Mutating a nanobody against Endozoicomonas FliT

Target, the flagellar protein FliT from Endozoicomonas: MKNPDIVKEKLQEAIHNLSTATRNKDWTTLEALDSEARQAIEDALENGSSPSEEVKRLLGDLQMLYQEMISACQLERDHIQEQLMASKRRQAAIDSYQQSDKSRG

Starting nanobody (VHH): QVQLVESGGGLVQAGGSLRLSCAASGYTFSRFNTGWYRQAPGKERELVAGILSISGYTYYADSVKGRFTISRDNAKNTVYLQMNSLKPEDTAVYYCAARTPGSGGPDYWGQGTQVTVSS

Modelled complex:
């Protein structure tokens, strides 16, 4: 926990693993990796009064990566919502044809 | 400071292919999320494909999924859009855009490159 080399290694591992899971859209693995990444961040901040420039850079990259993860999740959610809206529009069109057929009588 | 230059647009027959390039200068390309947008006449500009800077996560509009592929070459500071099986509906001005993660939208835009797909 206090060893600076281990703190740096855990941050690098977190970035690599989260990046790979995000790129592969592996949301299940991403959820499992989150707790490890948060612990690595907490450990780095406990050493915070004198973190190296490397550790500062790694924390910045991880922060950007979390913003990317949120964006990727939102894009997936928006995609699912559009599929639901398209399905509802198709059902309404089918209903309209059936009503129109009966009305033309 | 930051400049995006698109190239590779043109006239192509339906079913053909084009490869668009977006070369960036004035910054480290790997620090920006990059996307391709398009705007057909009388239509709103739409995101076609995007690639996130750290992860490399990619996104595609449903209308181009399976036909278009976004990729990047960090050594050349360039993002590509490979467009296959082109349709007349793909006719538009294509824009490259770069966005700082966490911002509300693209910070930089290219000038656009025309893609015209004929029947």
């Amino acid at each position: 926990m206090k060893n600076p080399d281990i703190v740096k290694e855990k941050l690098q591992e977190a970035i690599h693993n989260l990046s790979t899971a995000t790129r592969n859209k592996d949301w299940t693995t991403l959820e499992a990796l989150d707790s490890e990444a948060r612990q690595a961040i907490e450990d780095a901040l406990e050493n915070g009064s004198s973190p190296s420039e490397e550790v500062k850079r790694l924390l910045g990259d991880l922060q950007m990566l979390y913003q990317e993860m949120i964006s990727a999740c939102q894009l997936e959610r928006d995609h699912i919502q559009e599929q639901l809206m398209a399905s509802k529009r198709r059902q309404a069109a089918i209903d309209s044809y059936q009503q129109s057929d009966k009305s033309r009588g | 400071q930051v400049q995006l230059v698109e190239s590779g647009g043109g006239l192509v027959q339906a079913g053909g292919s084009l490869r668009l390039s977006c070369a960036a200068s004035g910054y480290t390309f790997s620090r920006f999320n990059t996307g391709w947008y398009r705007q057909a006449p009388g239509k709103e500009r739409e995101l076609v494909a995007g690639i996130l800077s750290i992860s490399g996560y990619t996104y595609y509009a449903d209308s181009v999924k399976g036909r278009f592929t976004i990729s990047r070459d960090n050594a050349k500071n360039t993002v590509y859009l490979q467009m296959n099986s082109l349709k007349p509906e793909d006719t538009a001005v294509y824009y490259c855009a770069a966005r700082t993660p966490g911002s509300g939208g693209p910070d930089y835009w290219g000038q656009g490159t025309q893609v015209t797909v004929s029947s």

The site is a mostly helical surface of FliT, taking in Ser19 to Trp27 and Met64 to His79. The nanobody, numbered sequentially along its chain, meets it chiefly through CDR2, with CDR1 and CDR3 reaching the target's Met64. All structures and outcomes here come from computation, not from measurement. Each candidate mutates the incumbent, the best design so far, and is compared with it.

The first candidate changes Ile54 to Tyr in CDR2, and predicted affinity falls. Isoleucine packs against the target's Met64, Leu65 and Glu68. Tyrosine keeps the backbone hydrogen bond to Glu68 and reaches Ile15 and Asp61, but no longer packs on Glu68. A compact aliphatic group may fit this greasy patch better than a long ring. Ile54 stays.

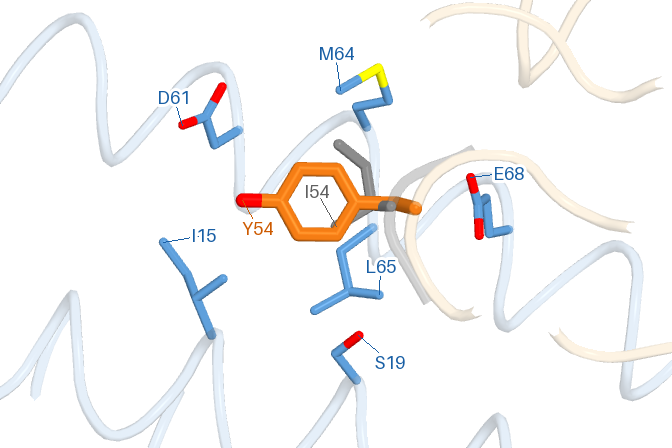
Ile54 to Tyr near the target's Met64, Leu65 and Glu68, with the old side chain gray, the new one orange and target residues blue. Throughout, dashed lines are the polar contacts of just the one model drawn; some don't hold up in repeat predictions, and the text doesn't count them.

Tyr57 to Leu with Tyr59 to Ile, both in CDR2, makes the modelled interface deteriorate sharply. Tyr57 ordinarily lies against the target's Thr22, Lys25, Trp27 and Ala72 and hydrogen bonds to Glu76, while Tyr59 rests on Leu75. Without the two rings no reliable binding position emerges, and the blame cannot be divided from this pair alone.

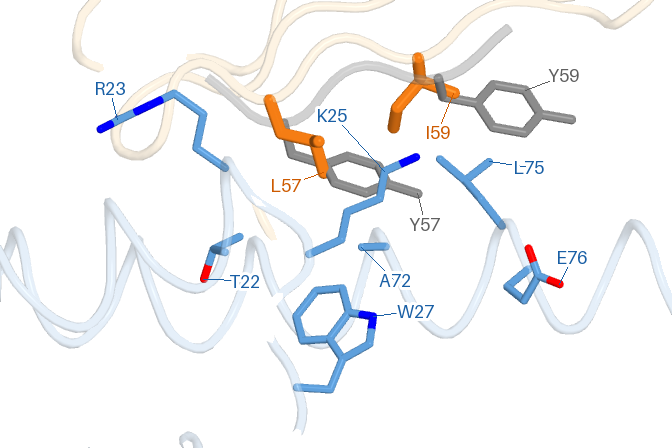
Tyr57 to Leu and Tyr59 to Ile, with the target's Thr22, Trp27, Leu75 and Glu76.

With Leu52 to Tyr in CDR2, predicted affinity rises. Leucine packs only on the target's Glu68, whereas tyrosine also covers Ser71 and Ala72, a turn further along the helix. Those small residues plausibly leave room for a flat ring to lie close. This candidate becomes the incumbent.

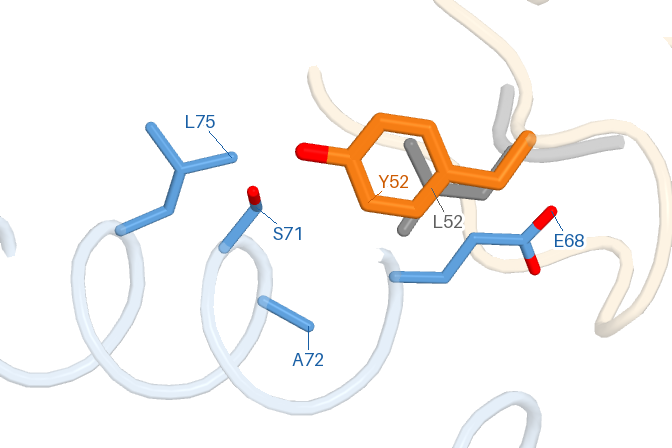
Leu52 to Tyr beside the target's Glu68, Ser71 and Ala72.

Tyr57 to Val sends predicted affinity down steeply, and the nanobody has no dependable placement. Valine is probably too short to span the surface between the target's Trp27 and Ala72, and it has no hydroxyl for Glu76.

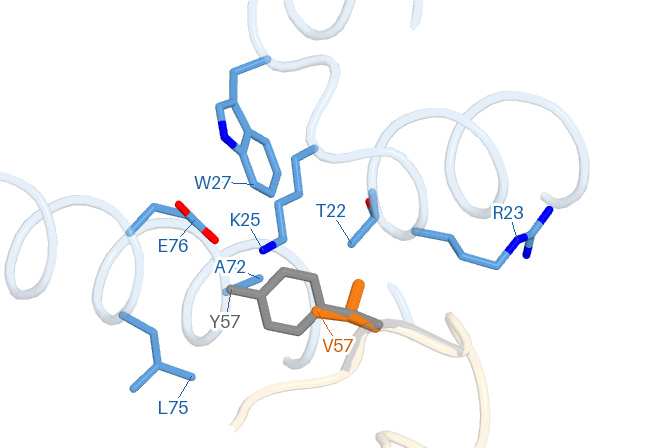
Tyr57 to Val, laid onto the earlier pose, with the target's Trp27, Ala72 and Glu76.

Next come Tyr52 to Val and Ser53 to Asp in CDR2, and the modelled interface deteriorates badly. In the incumbent, Ser53 hydrogen bonds to the target's Glu68 through both backbone and side chain. Aspartate would put a negative charge beside that glutamate, while valine gives up the ring over Ser71 and Ala72. Either could explain why the complex becomes uncertain.

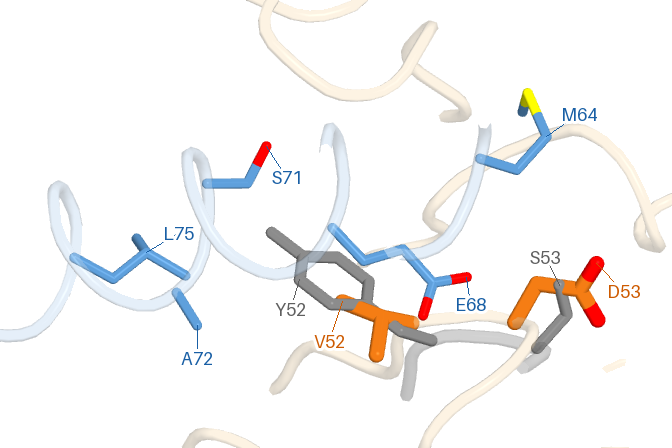
Tyr52 to Val and Ser53 to Asp near the target's Glu68, Ser71 and Ala72.

For Tyr57 to Arg, the fall in predicted affinity is large, with no trustworthy pose. Arginine could in principle pair with the target's Glu76, but its flexible chain is a poor substitute for a ring, and its charge may be unwelcome near Lys25.

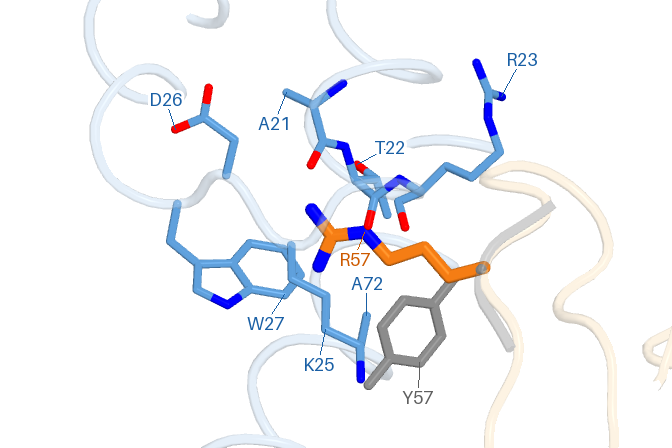
Tyr57 to Arg, laid onto the earlier pose, with the target's Thr22, Lys25 and Trp27.

Ser30 to Asn in CDR1 leaves predicted affinity essentially unchanged. Serine only grazes the target's Met64, and asparagine forms a hydrogen bond to Asp61. A bond at the rim may gain little over the bonds to water it replaces. The mutation is not kept.

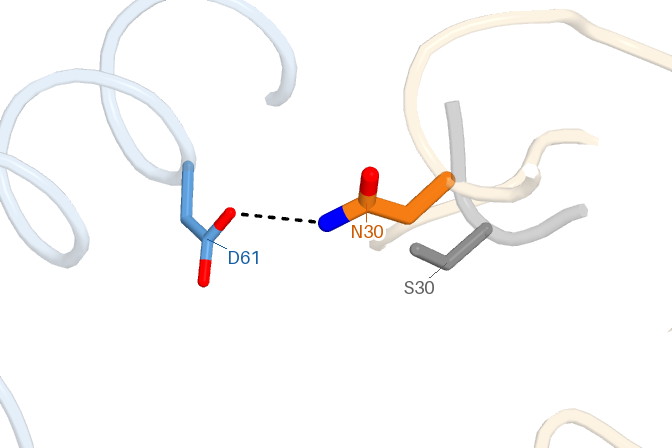
Ser30 to Asn beside the target's Asp61.

The modelled interface deteriorates severely with Ser55 to Ala in CDR2. Serine packs on the target's Thr22, makes backbone hydrogen bonds with Arg23 and Glu68, and also bonds to Glu68 through its side chain. Alanine lacks only the hydroxyl, yet the binding position becomes unclear, suggesting that this group helps anchor the loop.

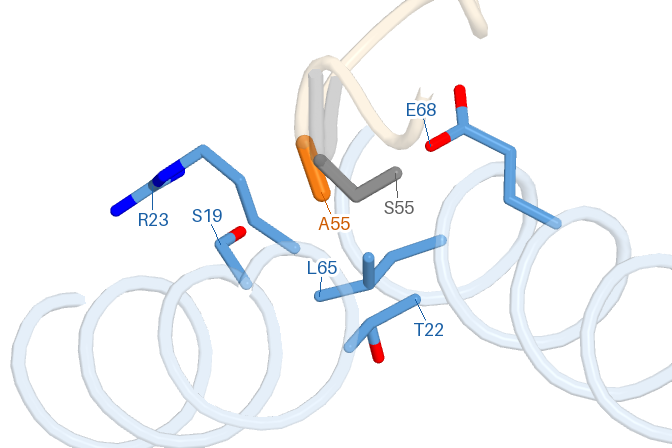
Ser55 to Ala, laid onto the earlier pose, with the target's Thr22, Arg23 and Glu68.

Tyr57 to Trp lowers predicted affinity greatly, and no convincing complex forms. Tryptophan is aromatic and can donate a hydrogen bond, but it is wider and its donor points elsewhere. It may neither fit beside the target's Thr22 and Trp27 nor reach Glu76.

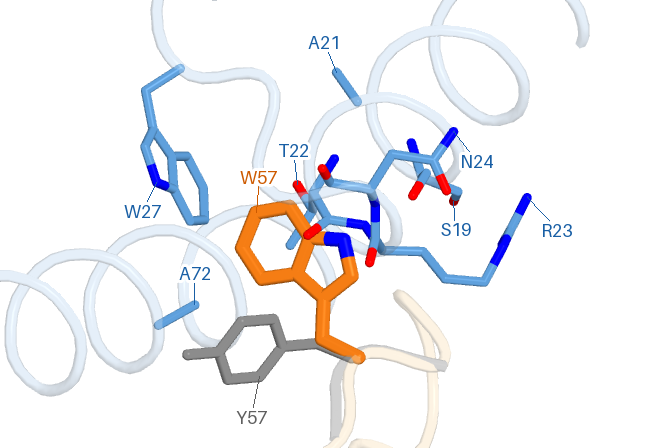
Tyr57 to Trp, laid onto the earlier pose, with the target's Thr22, Trp27 and Ala72.

When Tyr52 to Asp is paired with Ser53 to Leu, predicted affinity falls a long way and the placement is unresolved. Aspartate replaces the ring packed on the target's Glu68 with a like charge, and leucine cannot make serine's side-chain bond to it. Both look harmful, though neither is isolated.

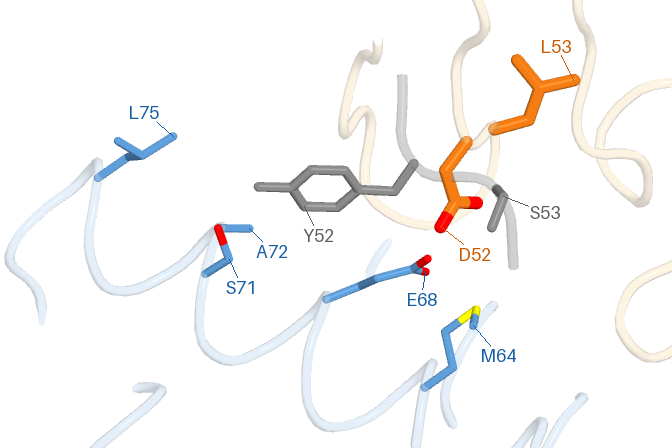
Tyr52 to Asp and Ser53 to Leu near the target's Glu68, Ser71 and Ala72.

Gly56 to Asn in CDR2 brings a major deterioration of the modelled interface, leaving no credible pose. Glycine merely brushes the target's Arg23, so lost contacts do not explain this. Sitting between Ser55 and Tyr57, it may allow a tight turn or a close approach that a side chain disturbs.

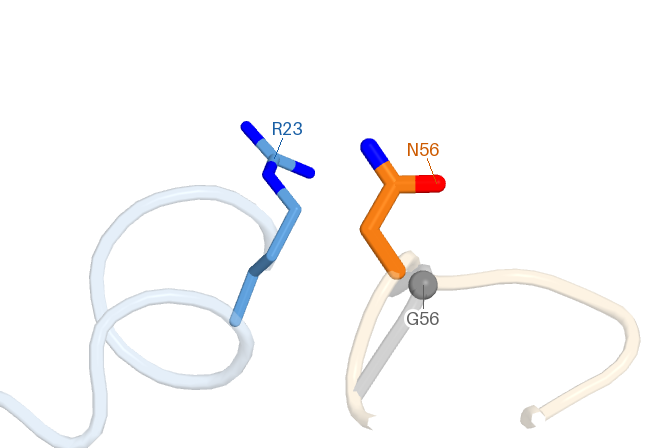
Gly56 to Asn, laid onto the earlier pose, beside the target's Arg23.

Phe32 to Asp in CDR1 with Pro101 to Asp in CDR3 holds predicted affinity about level. Phe32 skims the target's Met64 and Pro101 packs on it, but neither aspartate keeps a lasting contact, and Ile54 loses its packing on Met64 too. Meanwhile the nanobody's Arg31 gains a hydrogen bond to the backbone of the target's Arg57, Tyr52 gains one to Ser71, and framework Asp62 is no longer near the like charge of Glu82. Gains and losses may cancel, and the incumbent stands.

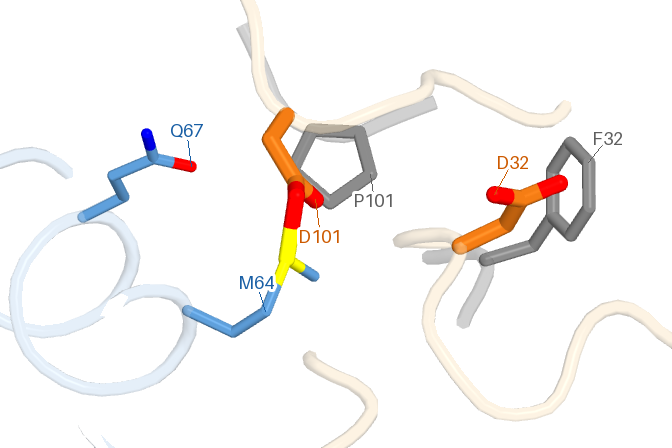
Pro101 to Asp and Phe32 to Asp, with the target's Met64 and Gln67.

Predicted affinity falls with Tyr52 to Gly. The packing on the target's Ser71 and Ala72 disappears, and only a faint touch on Glu68 remains. Elsewhere the nanobody's Arg31 packs on Met64, Asn33 packs on Glu68, and Asp62 trades its proximity to Glu82 for a hydrogen bond to His79. These adjustments apparently do not make up for the missing ring.

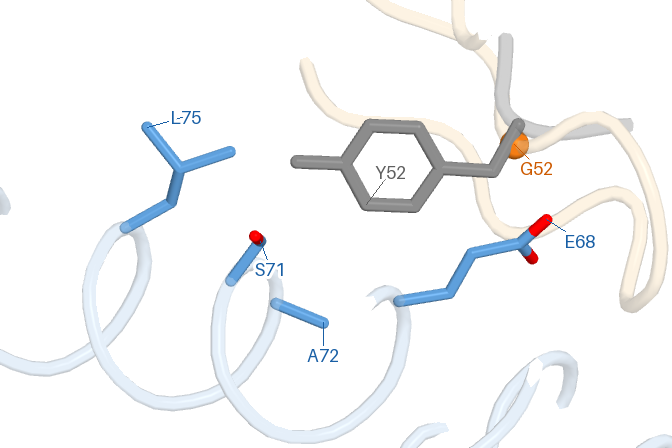
Tyr52 to Gly beside the target's Glu68, Ser71 and Ala72.

Tyr57 to Leu, this time alone, makes the modelled interface far poorer, again without a settled pose. Leucine offers neither a flat face for the target's Trp27 region nor a bond to Glu76. This mutation would suffice to account for the earlier double mutant, leaving the importance of Tyr59 open.

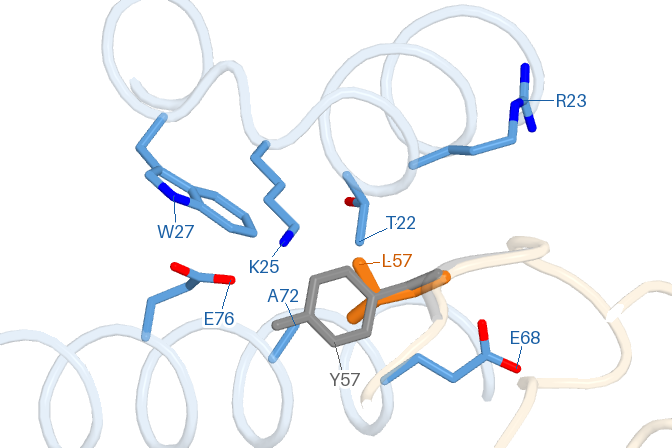
Tyr57 to Leu, laid onto the earlier pose, with the target's Trp27, Ala72 and Glu76.

Under Tyr57 to Phe, predicted affinity drops heavily and the nanobody cannot be placed with confidence. The ring survives and only the hydroxyl is removed, which points to the hydrogen bond with the target's Glu76. Every replacement tried here lacks that precisely positioned group.

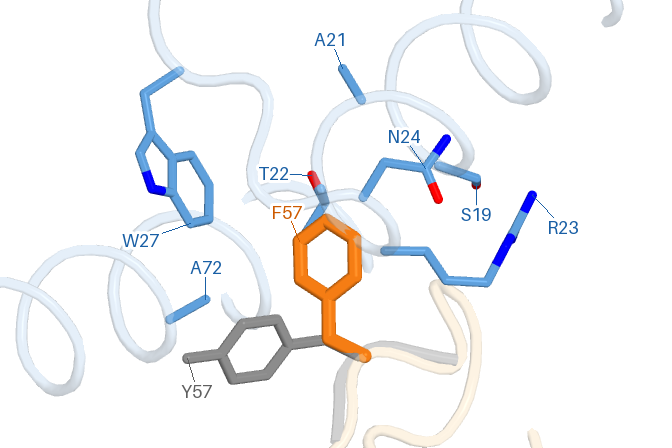
Tyr57 to Phe, laid onto the earlier pose, with the target's Thr22, Trp27 and Ala72.

Ser55 to Gln produces a steep fall in predicted affinity and no well-defined complex. Glutamine can hydrogen bond, but is probably too long for the space between the target's Thr22 and Glu68. Together with the alanine result, this suggests a need for a donor that is also small.

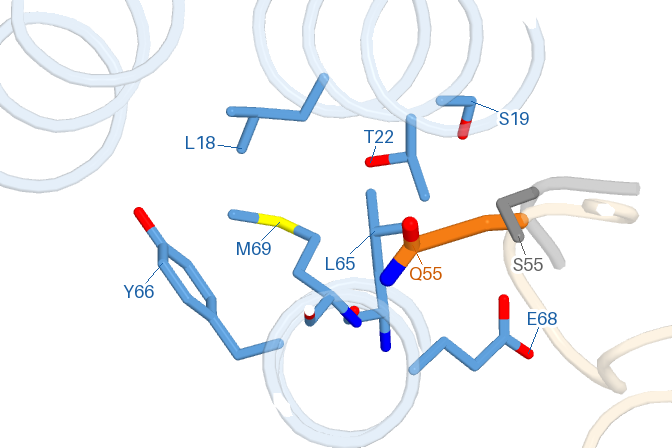
Ser55 to Gln, laid onto the earlier pose, with the target's Ser19, Thr22, Leu65 and Glu68.

Combining Phe32 to Leu with Tyr52 to Phe improves the modelled interface. Phe52 covers the target's Glu68, Ser71 and Ala72 just as tyrosine does, so the hydroxyl seems dispensable here. Leu32 loses the slight touch on Met64, while neighbouring Arg31 now packs against that residue. The contacts do not reveal which mutation is responsible, and both pass into the new incumbent.

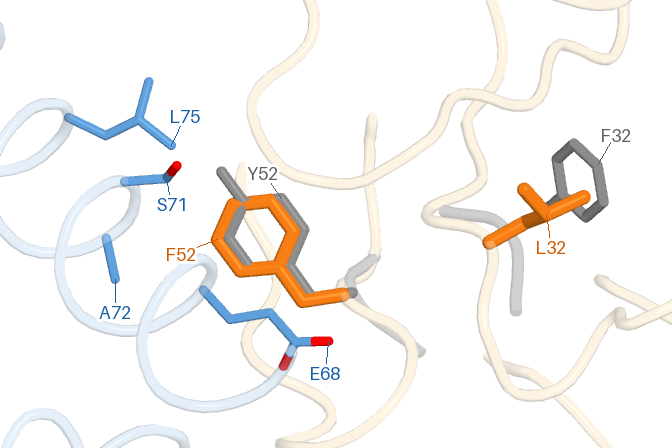
Tyr52 to Phe and Phe32 to Leu, with the target's Glu68, Ser71 and Ala72.

Ser55 to Gln together with Pro101 to Leu lowers predicted affinity drastically. In the incumbent, Ser55 sits against the target's Ser19 and Thr22 and bonds to Arg23 and Glu68, and Pro101 packs on Met64. The mutant has no reliable pose. Gln55 alone had the same effect earlier, so little can be inferred about Leu101.

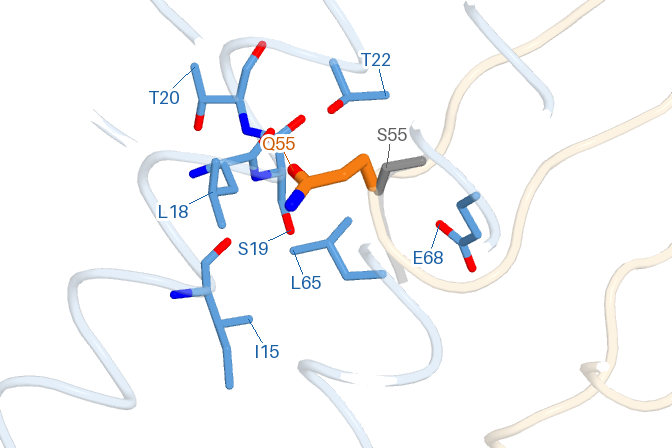
Ser55 to Gln, laid onto the earlier pose, with the target's Ser19, Thr22 and Glu68.

Gly102 to Asn in CDR3 makes no appreciable difference to predicted affinity. Both residues only graze the target's Gln67, so the added amide seems to find no useful partner. It is not adopted.

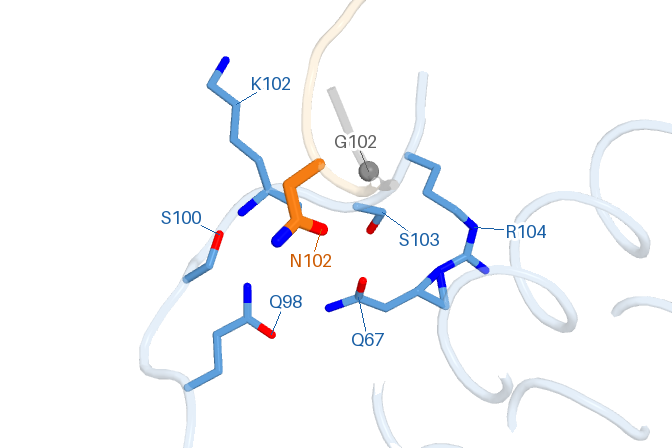
Gly102 to Asn, with the old binder laid onto the new pose and the target's Gln67 among the residues drawn.

The best design overall carries Phe32 to Leu and Leu52 to Phe, the latter reached by way of tyrosine. Its predicted affinity is far above that of the starting nanobody, although the modelled interface is only moderately confident.

Final nanobody: QVQLVESGGGLVQAGGSLRLSCAASGYTFSRLNTGWYRQAPGKERELVAGIFSISGYTYYADSVKGRFTISRDNAKNTVYLQMNSLKPEDTAVYYCAARTPGSGGPDYWGQGTQVTVSS

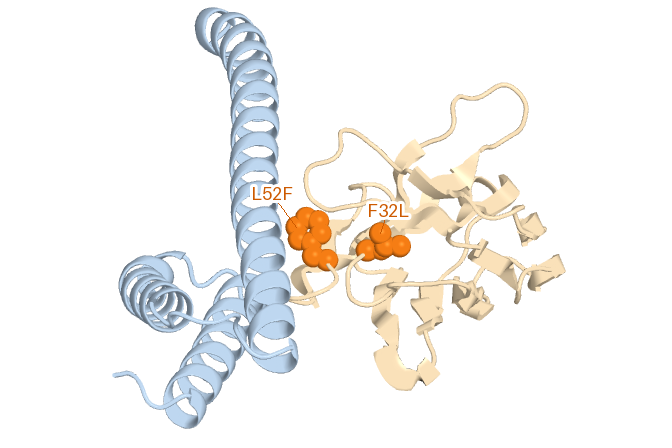
The final complex, with the target pale blue, the nanobody pale orange and the side chains that differ from the start as orange spheres.

The predictions favor a binder whose CDR2 carries the interface, gripping the target's Glu68 with hydrogen bonds from Ser53, Ser55 and the backbone of Ile54. Position 55 wants a small hydroxyl side chain, and position 56 appears to need glycine. Position 57 wants tyrosine specifically, with its ring against the target's Thr22, Lys25, Trp27 and Ala72 and its hydroxyl on Glu76. An aromatic ring at 52 suits the surface over Ser71 and Ala72, and isoleucine at 54 suits Met64 and Leu65 better than tyrosine does.

Around this core in the final model, the nanobody's Arg31 forms a salt bridge with the target's Asp61, bonds to the backbone of Arg57 and shares Met64 with Pro101, while Tyr59 rests on Leu75. Positions 30, 32, 101 and 102 look more tolerant. The predictions argue against removing the hydroxyl at 55 or 57, adding bulk at 54 to 56, or stripping the side chain from 52. Acidic residues next to the target's Glu68 are probably also best avoided, though they were tried only alongside other mutations.